Target, a STAS domain-containing protein from Streptomycetaceae: MQPVLRTAHRNGPEGVRVVEVAGDADMDTTAPLRTALHRAVGARPAPVAVVVDCSGLEFCAAAGLNVLLRSREAALAAGVDFRLAAPRRQMRQLLRLTETDRVFTVDRARPTVVPAEHGTTAYAPPRRNGRPHPTAPPAPPVHGGTIAADPVRRH

Starting design, a 93-residue minibinder: MTSIERIRRLARRHIDYIEKNPSFPGKNASSESLERLKRALEEIAEYADEKDYRESKEEIREAVLSFVKEEGSDDNEFVIDLMLFASMDGYID

The predicted pose of the binder on its target:
Amino acid sequence: MQPVLRTAHRNGPEGVRVVEVAGDADMDTTAPLRTALHRAVGARPAPVAVVVDCSGLEFCAAAGLNVLLRSREAALAAGVDFRLAAPRRQMRQLLRLTETDRVFTVDRARPTVVPAEHGTTAYAPPRRNGRPHPTAPPAPPVHGGTIAADPVRRH
Amino acid sequence: MTSIERIRRLARRHIDYIEKNPSFPGKNASSESLERLKRALEEIAEYADEKDYRESKEEIREAVLSFVKEEGSDDNEFVIDLMLFASMDGYID
Repeated sequence: MQPVLRTAHRNGPEGVRVVEVAGDADMDTTAPLRTALHRAVGARPAPVAVVVDCSGLEFCAAAGLNVLLRSREAALAAGVDFRLAAPRRQMRQLLRLTETDRVFTVDRARPTVVPAEHGTTAYAPPRRNGRPHPTAPPAPPVHGGTIAADPVRRH
Repeated sequence: MTSIERIRRLARRHIDYIEKNPSFPGKNASSESLERLKRALEEIAEYADEKDYRESKEEIREAVLSFVKEEGSDDNEFVIDLMLFASMDGYID
């Protein structure tokens, strides 16, 4: 089976652009990831921030990480904040291993999104639809991220 | 795609990379160390399930770390992925 990466652009609140990513981000899927992020960072009018919703990202290898790093650099050069949201365990291990968890701003919770207009989604945000409060739970206290990370750590 | 399928596929990609780039990342590491790494990746590529991978992960870890130690710091996508290989125990759980 070949790896796939799917992306979707969503509007967040107050000038935030959300890019939802799902599947695998590796050397075979960098082109769609790069295109989606380049489009978000270069949007007009310029967004206040680009938030990459990583909750559907099942696997991220170094090539995916490099696309994210380059997109962050482009965002900062354009005065656009750049954030990762809801990375899974595998991605958090990659960020720790590479010490790029010190580079990215990482939110544990998924970003708030505004549904697309009539005909594509049914609702606009701030409705009674059970939208989460803005406060996310604290990050877990445990940090991996080195080759010496203990393989016997179990949950 | 399953976790073991991802691991096998990544191993095949790294084998292909080594074969197409024999002078990289092996500038400093011995030919023997590079061949040991390649053999370990080839074993991963043939595994049927996650049990085979978990039983062999320490051998893979040793081959990766030995290669990286000999090669020195040439941090790039190849080396990062090799080190991810060595540390993906939690991903396979």

The site combined target loops (the N-terminus, Asp24 to Asp28, and Glu58 to Ala61) with helical surfaces around Ala62, Asn66, Leu94 and Leu97. The binder's first helix faced the acidic loops, where its Arg6, Arg9 and Arg13 formed salt bridges. Its fourth helix, carrying Glu77, Ile80, Asp81, Met83 and Leu84, lay against the target's helices. All structures and binding effects described here were computed, and none was measured.

Should K57R/S87G be adopted, the target was predicted to be held about as tightly as before. Binder position 57, in the third helix, made no lasting contact as lysine or arginine. The binder's loop residue Ser87 had only grazed target Gln93 and Leu97, so glycine probably gave up little. The starting design remained the parent sequence.

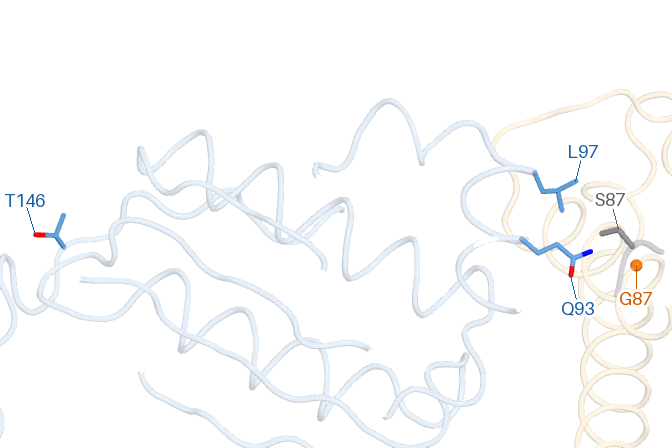
S87G near target Gln93 and Leu97, with the old side chain in gray, the new in orange and target residues in blue. In every panel, a dashed line is a polar contact in that particular model; the text goes by what most predictions agree on, which may be fewer bonds.

R6K/R13L left the design a weaker binder in prediction, with no reliable placement on the target. Binder Arg6 had paired with target Asp24 and Glu58 and rested on Phe59, while Arg13 had paired with Asp28 and lain against Met27. Lysine keeps the charge and leucine removes it, but their effects could not be separated here.

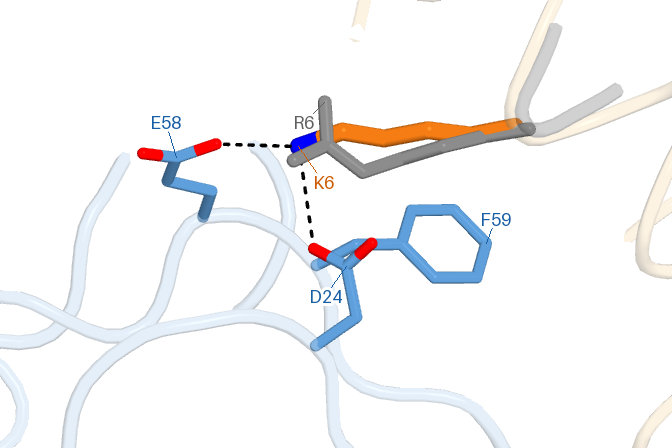
R6K beside target Asp24, Glu58 and Phe59.

Following R9K/D81P, the binder was expected to bind far less tightly, and its position became uncertain. Binder Arg9 had formed salt bridges with target Asp26 and Asp28, and Asp81 had hydrogen-bonded to the backbone of target Ala62. Proline cannot make that side-chain bond and may also have distorted the fourth helix.

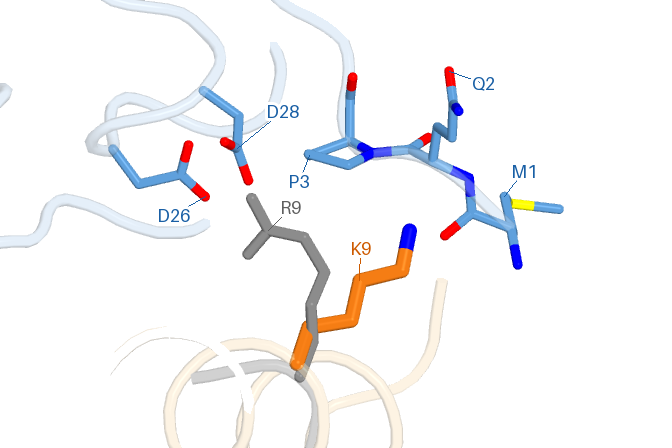
R9K, laid onto the parent's pose, near target Pro3, Asp26 and Asp28.

The next variant, R13G/D81E, was computed to bind much more weakly than the parent sequence and found no dependable pose. Glycine removed the side chain that had covered target Met27, and it tends to loosen helices. Glutamate kept the charge of binder Asp81, but its extra methylene may have overshot the Ala62 backbone.

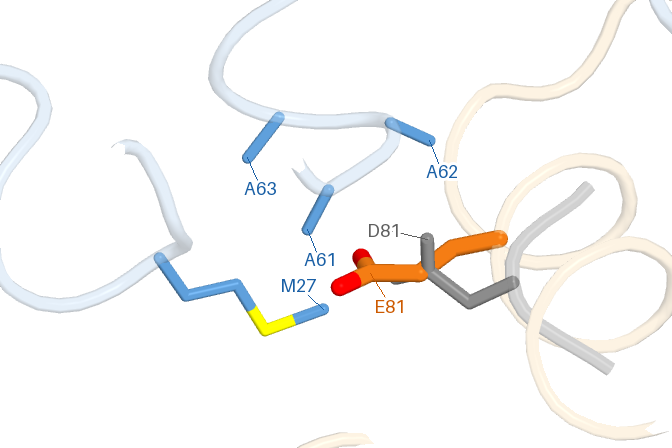
D81E beside target Ala61, Ala62 and Ala63.

Following L65I/I80E, the modelled complex was far less stable, with no clear docking arrangement. Binder Leu65, in the third helix, had made no sustained target contact, whereas Ile80 had sat against target Ala62. A carboxylate on that nonpolar spot was a plausible cause, though an effect of Ile65 on the fold could not be excluded.

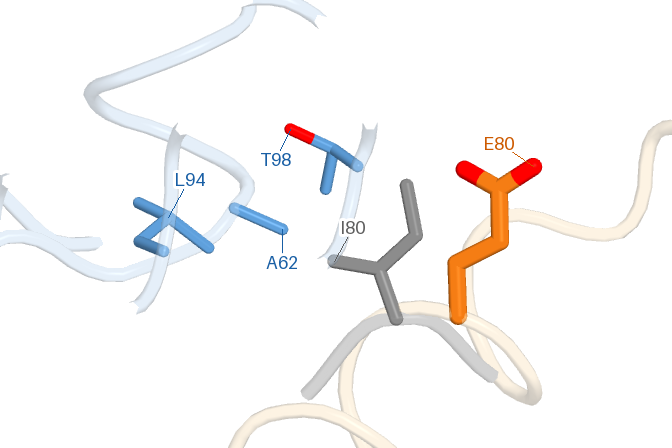
I80E, superimposed on the parent's pose, near target Ala62, Leu94 and Thr98.

For the R13Y/E71Y variant, binding was expected to be far stronger than the parent's. Binder Tyr13 gave up the salt bridge to target Asp28 but still lay against Met27, and aromatic rings generally pair well with methionine. The pose shifted, bringing binder Leu10 onto target Met27 and Ala61. Position 71, in the third helix, had no regular target contact before or after. Better nonpolar packing may explain the gain, although neither change was tested alone. This variant became the parent sequence.

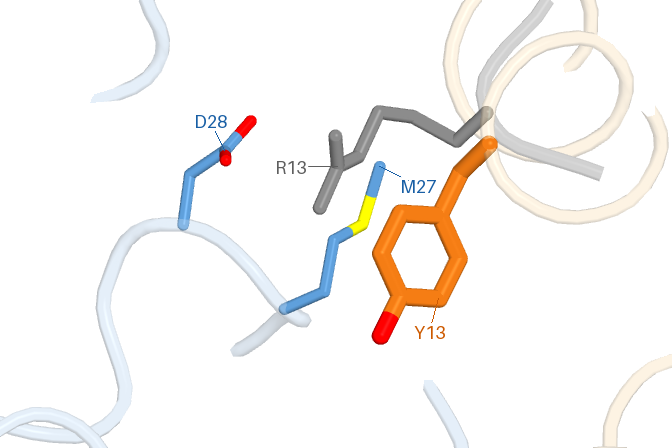
R13Y beside target Met27 and Asp28.

Should R6K/L84I be adopted, the predicted hold on the target would stay about the same. Binder Lys6 reproduced the arginine's salt bridges to target Asp24 and Glu58 and its contact with Phe59. Where binder Leu84 had only brushed the target in this parent, Ile84 settled against Ala61 and Leu94, and binder Leu10 also reached Phe59. The added packing brought no net gain, and neither change was kept. Lysine's fit here cast suspicion on R13L in the earlier pair, though the parent had differed.

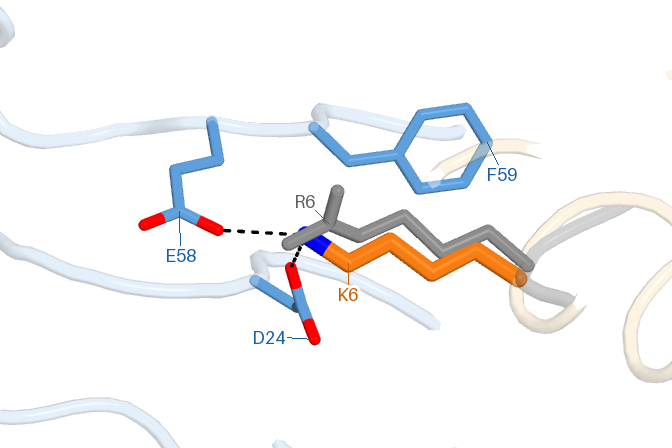
R6K with target Asp24, Glu58 and Phe59.

E5N/S87E left the design a much weaker predicted binder that could not be placed with confidence. Binder Glu5 had scarcely met target Met1, while Ser87 in this parent rested on target Leu97. Since glycine had been tolerated at 87, a charge beside the leucine seemed a likelier problem than the loss of serine.

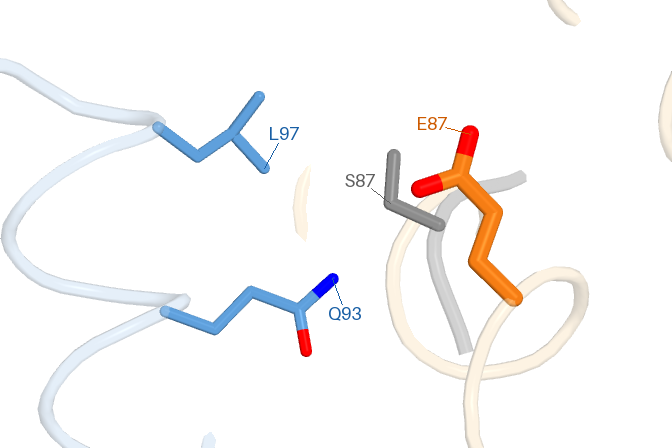
S87E near target Gln93 and Leu97.

Following R6I/G90N, the binder was predicted to bind far less tightly, without a settled pose. Unlike lysine, isoleucine at binder position 6 could not pair with target Asp24 and Glu58. The binder's Gly90 had only skimmed target Arg89 and Gln93, but replacing a loop glycine can strain the backbone, so either change may have contributed.

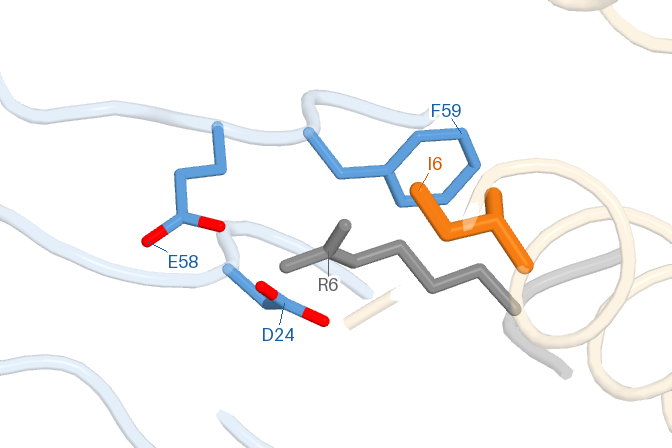
R6I, overlaid on the parent's pose, near target Asp24, Glu58 and Phe59.

R9K/D81N was evaluated next, and its computed binding was much weaker than the parent's. Binder Lys9 paired with target Asp26 as well as Asp28 but lost the arginine's packing on Pro3. Asn81 kept the hydrogen bond to the Ala62 backbone but no longer packed against that residue, and binder Leu10 came away from Ala61. Keeping the polar links was apparently not enough when the fit loosened.

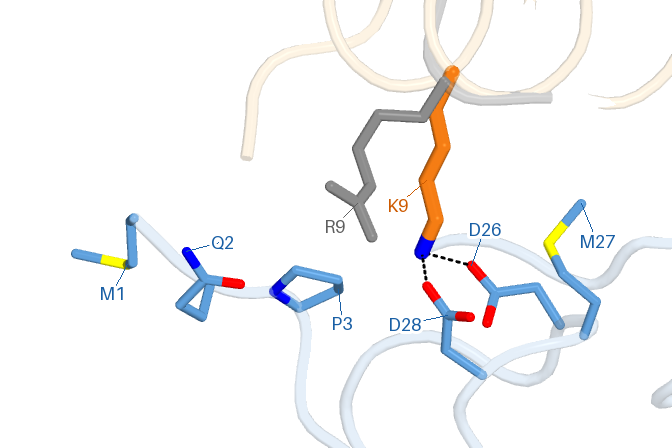
R9K beside target Pro3, Asp26 and Asp28.

Following E77D/D81H, the complex was predicted to be far less stable, and no trustworthy pose emerged. Binder Glu77 had lain across target Ala62, Ala63 and Asn66, hydrogen-bonding to the last. Aspartate shortened that reach, while histidine at 81 put a bulky ring where a small carboxylate had met the target backbone. Either could have unseated the fourth helix.

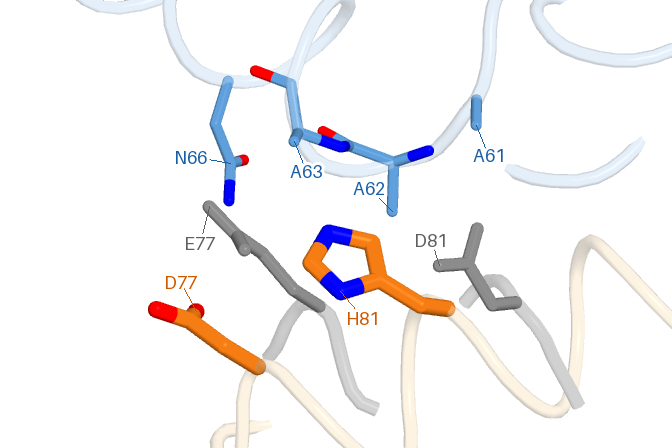
E77D/D81H, laid onto the parent's pose, near target Ala61, Ala62, Ala63 and Asn66.

For the Y13F/D81K variant, expected binding was far weaker than the parent's, and the placement was unresolved. Phenylalanine retained the ring that had covered target Met27, dropping only the hydroxyl. Lysine at binder position 81 reversed the charge and could not accept a backbone hydrogen bond, making it the likelier cause.

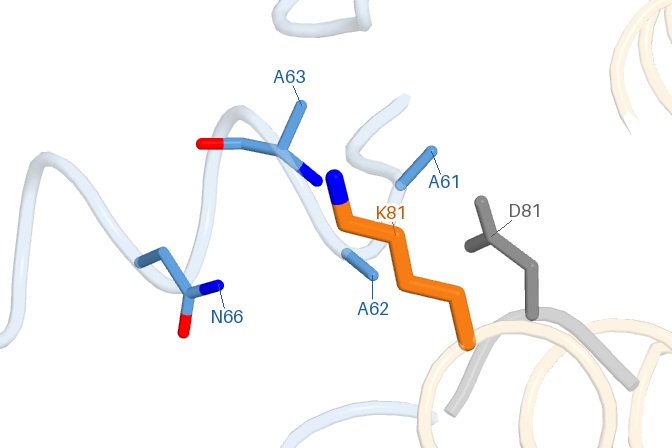
D81K, superimposed on the parent's pose, near target Ala61, Ala62, Ala63 and Asn66.

Should E5D/E77D be adopted, the target was predicted to be held much more weakly. Binder Asp5 lost a faint contact with target Met1. Asp77 still hydrogen-bonded to target Asn66 and touched Ala62, but no longer packed on Ala63 or Asn66, and binder Leu10 left Ala61. This suggested that glutamate's length mattered at 77, although aspartate's lower helix propensity could have counted at both positions.

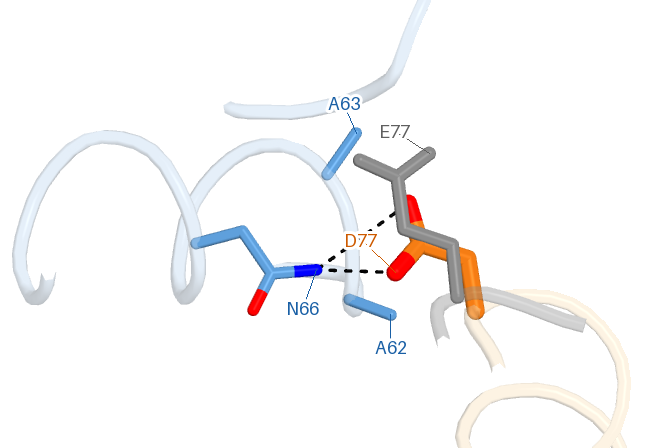
E77D beside target Ala62, Ala63 and Asn66.

D75I/S87N left the design a stronger binder in prediction. The binder's loop residue Asp75 had made no persistent contact, and Ile75 lightly touched target Thr98. Asn87 rested on target Leu97 as serine had, without adding a charge. These small differences did not clearly explain the gain or show which change produced it. Both were carried into the new parent sequence.

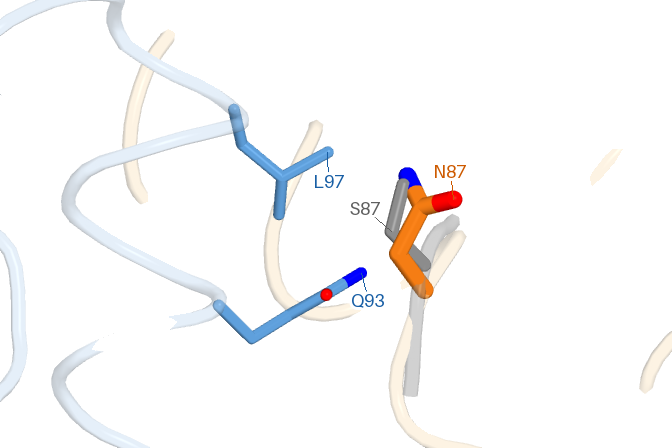
S87N near target Gln93 and Leu97.

Following M1Y/R9M, the binder was expected to bind far less tightly. Binder Tyr1 kept methionine's packing along the target's N-terminus and added hydrogen bonds to the backbone of target Met1 and Gln2. Binder Met9 stayed on Pro3 but lost the salt bridge to Asp28. The pose shifted, and binder Leu10 reached Phe59. The new contacts may have failed to repay the lost charge pairing.

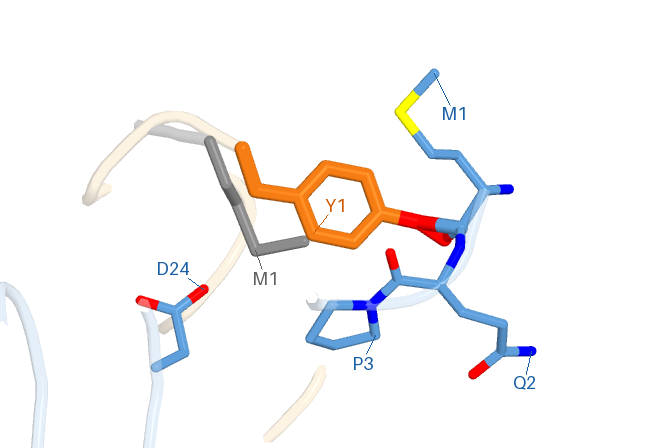
M1Y beside target Met1, Gln2, Pro3 and Asp24.

The best design overall carried R13Y/E71Y/D75I/S87N. It had a confidently modelled interface and was predicted to bind far more strongly than the starting design.

Final sequence: MTSIERIRRLARYHIDYIEKNPSFPGKNASSESLERLKRALEEIAEYADEKDYRESKEEIREAVLSFVKEYGSDINEFVIDLMLFANMDGYID

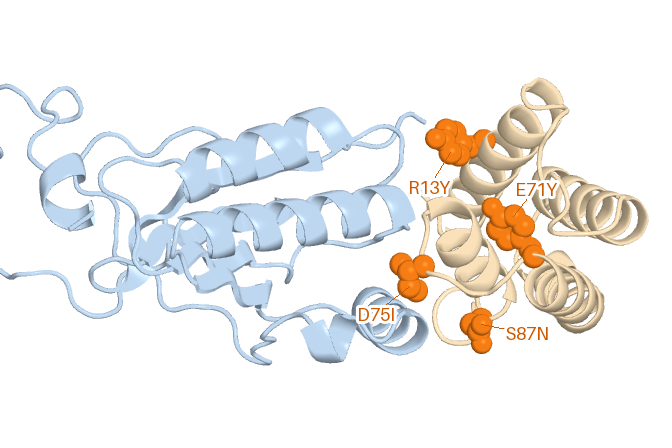
The final complex, with the target in pale blue, the binder in pale orange and the side chains that differ from the start as orange spheres.

Because changes came in pairs, the preferences at single positions remained inferences. On the binder's first helix, the predictions favored arginine or lysine at 6 for target Asp24 and Glu58, and arginine at 9, which both paired with Asp28 and packed on Pro3. Beside these, they favored Leu10 and Tyr13 over the nonpolar patch at target Met27 and Ala61.

On the fourth helix, they favored Glu77 reaching target Asn66, a hydrophobic residue at 80 against Ala62, and leucine or isoleucine at 84. Asp81, bonded to the Ala62 backbone, appeared especially hard to replace, since every variant that altered it fared far worse. At the edges, the favored design placed a neutral residue at 87 against target Leu97 and Tyr91 against Phe59 and Gln90, and it retained Tyr71 and Ile75, whose roles were unclear. The predictions argued against removing the positive charge at 6 or 9, shortening Glu77, substituting Asp81, or putting a carboxylate at 80 or 87.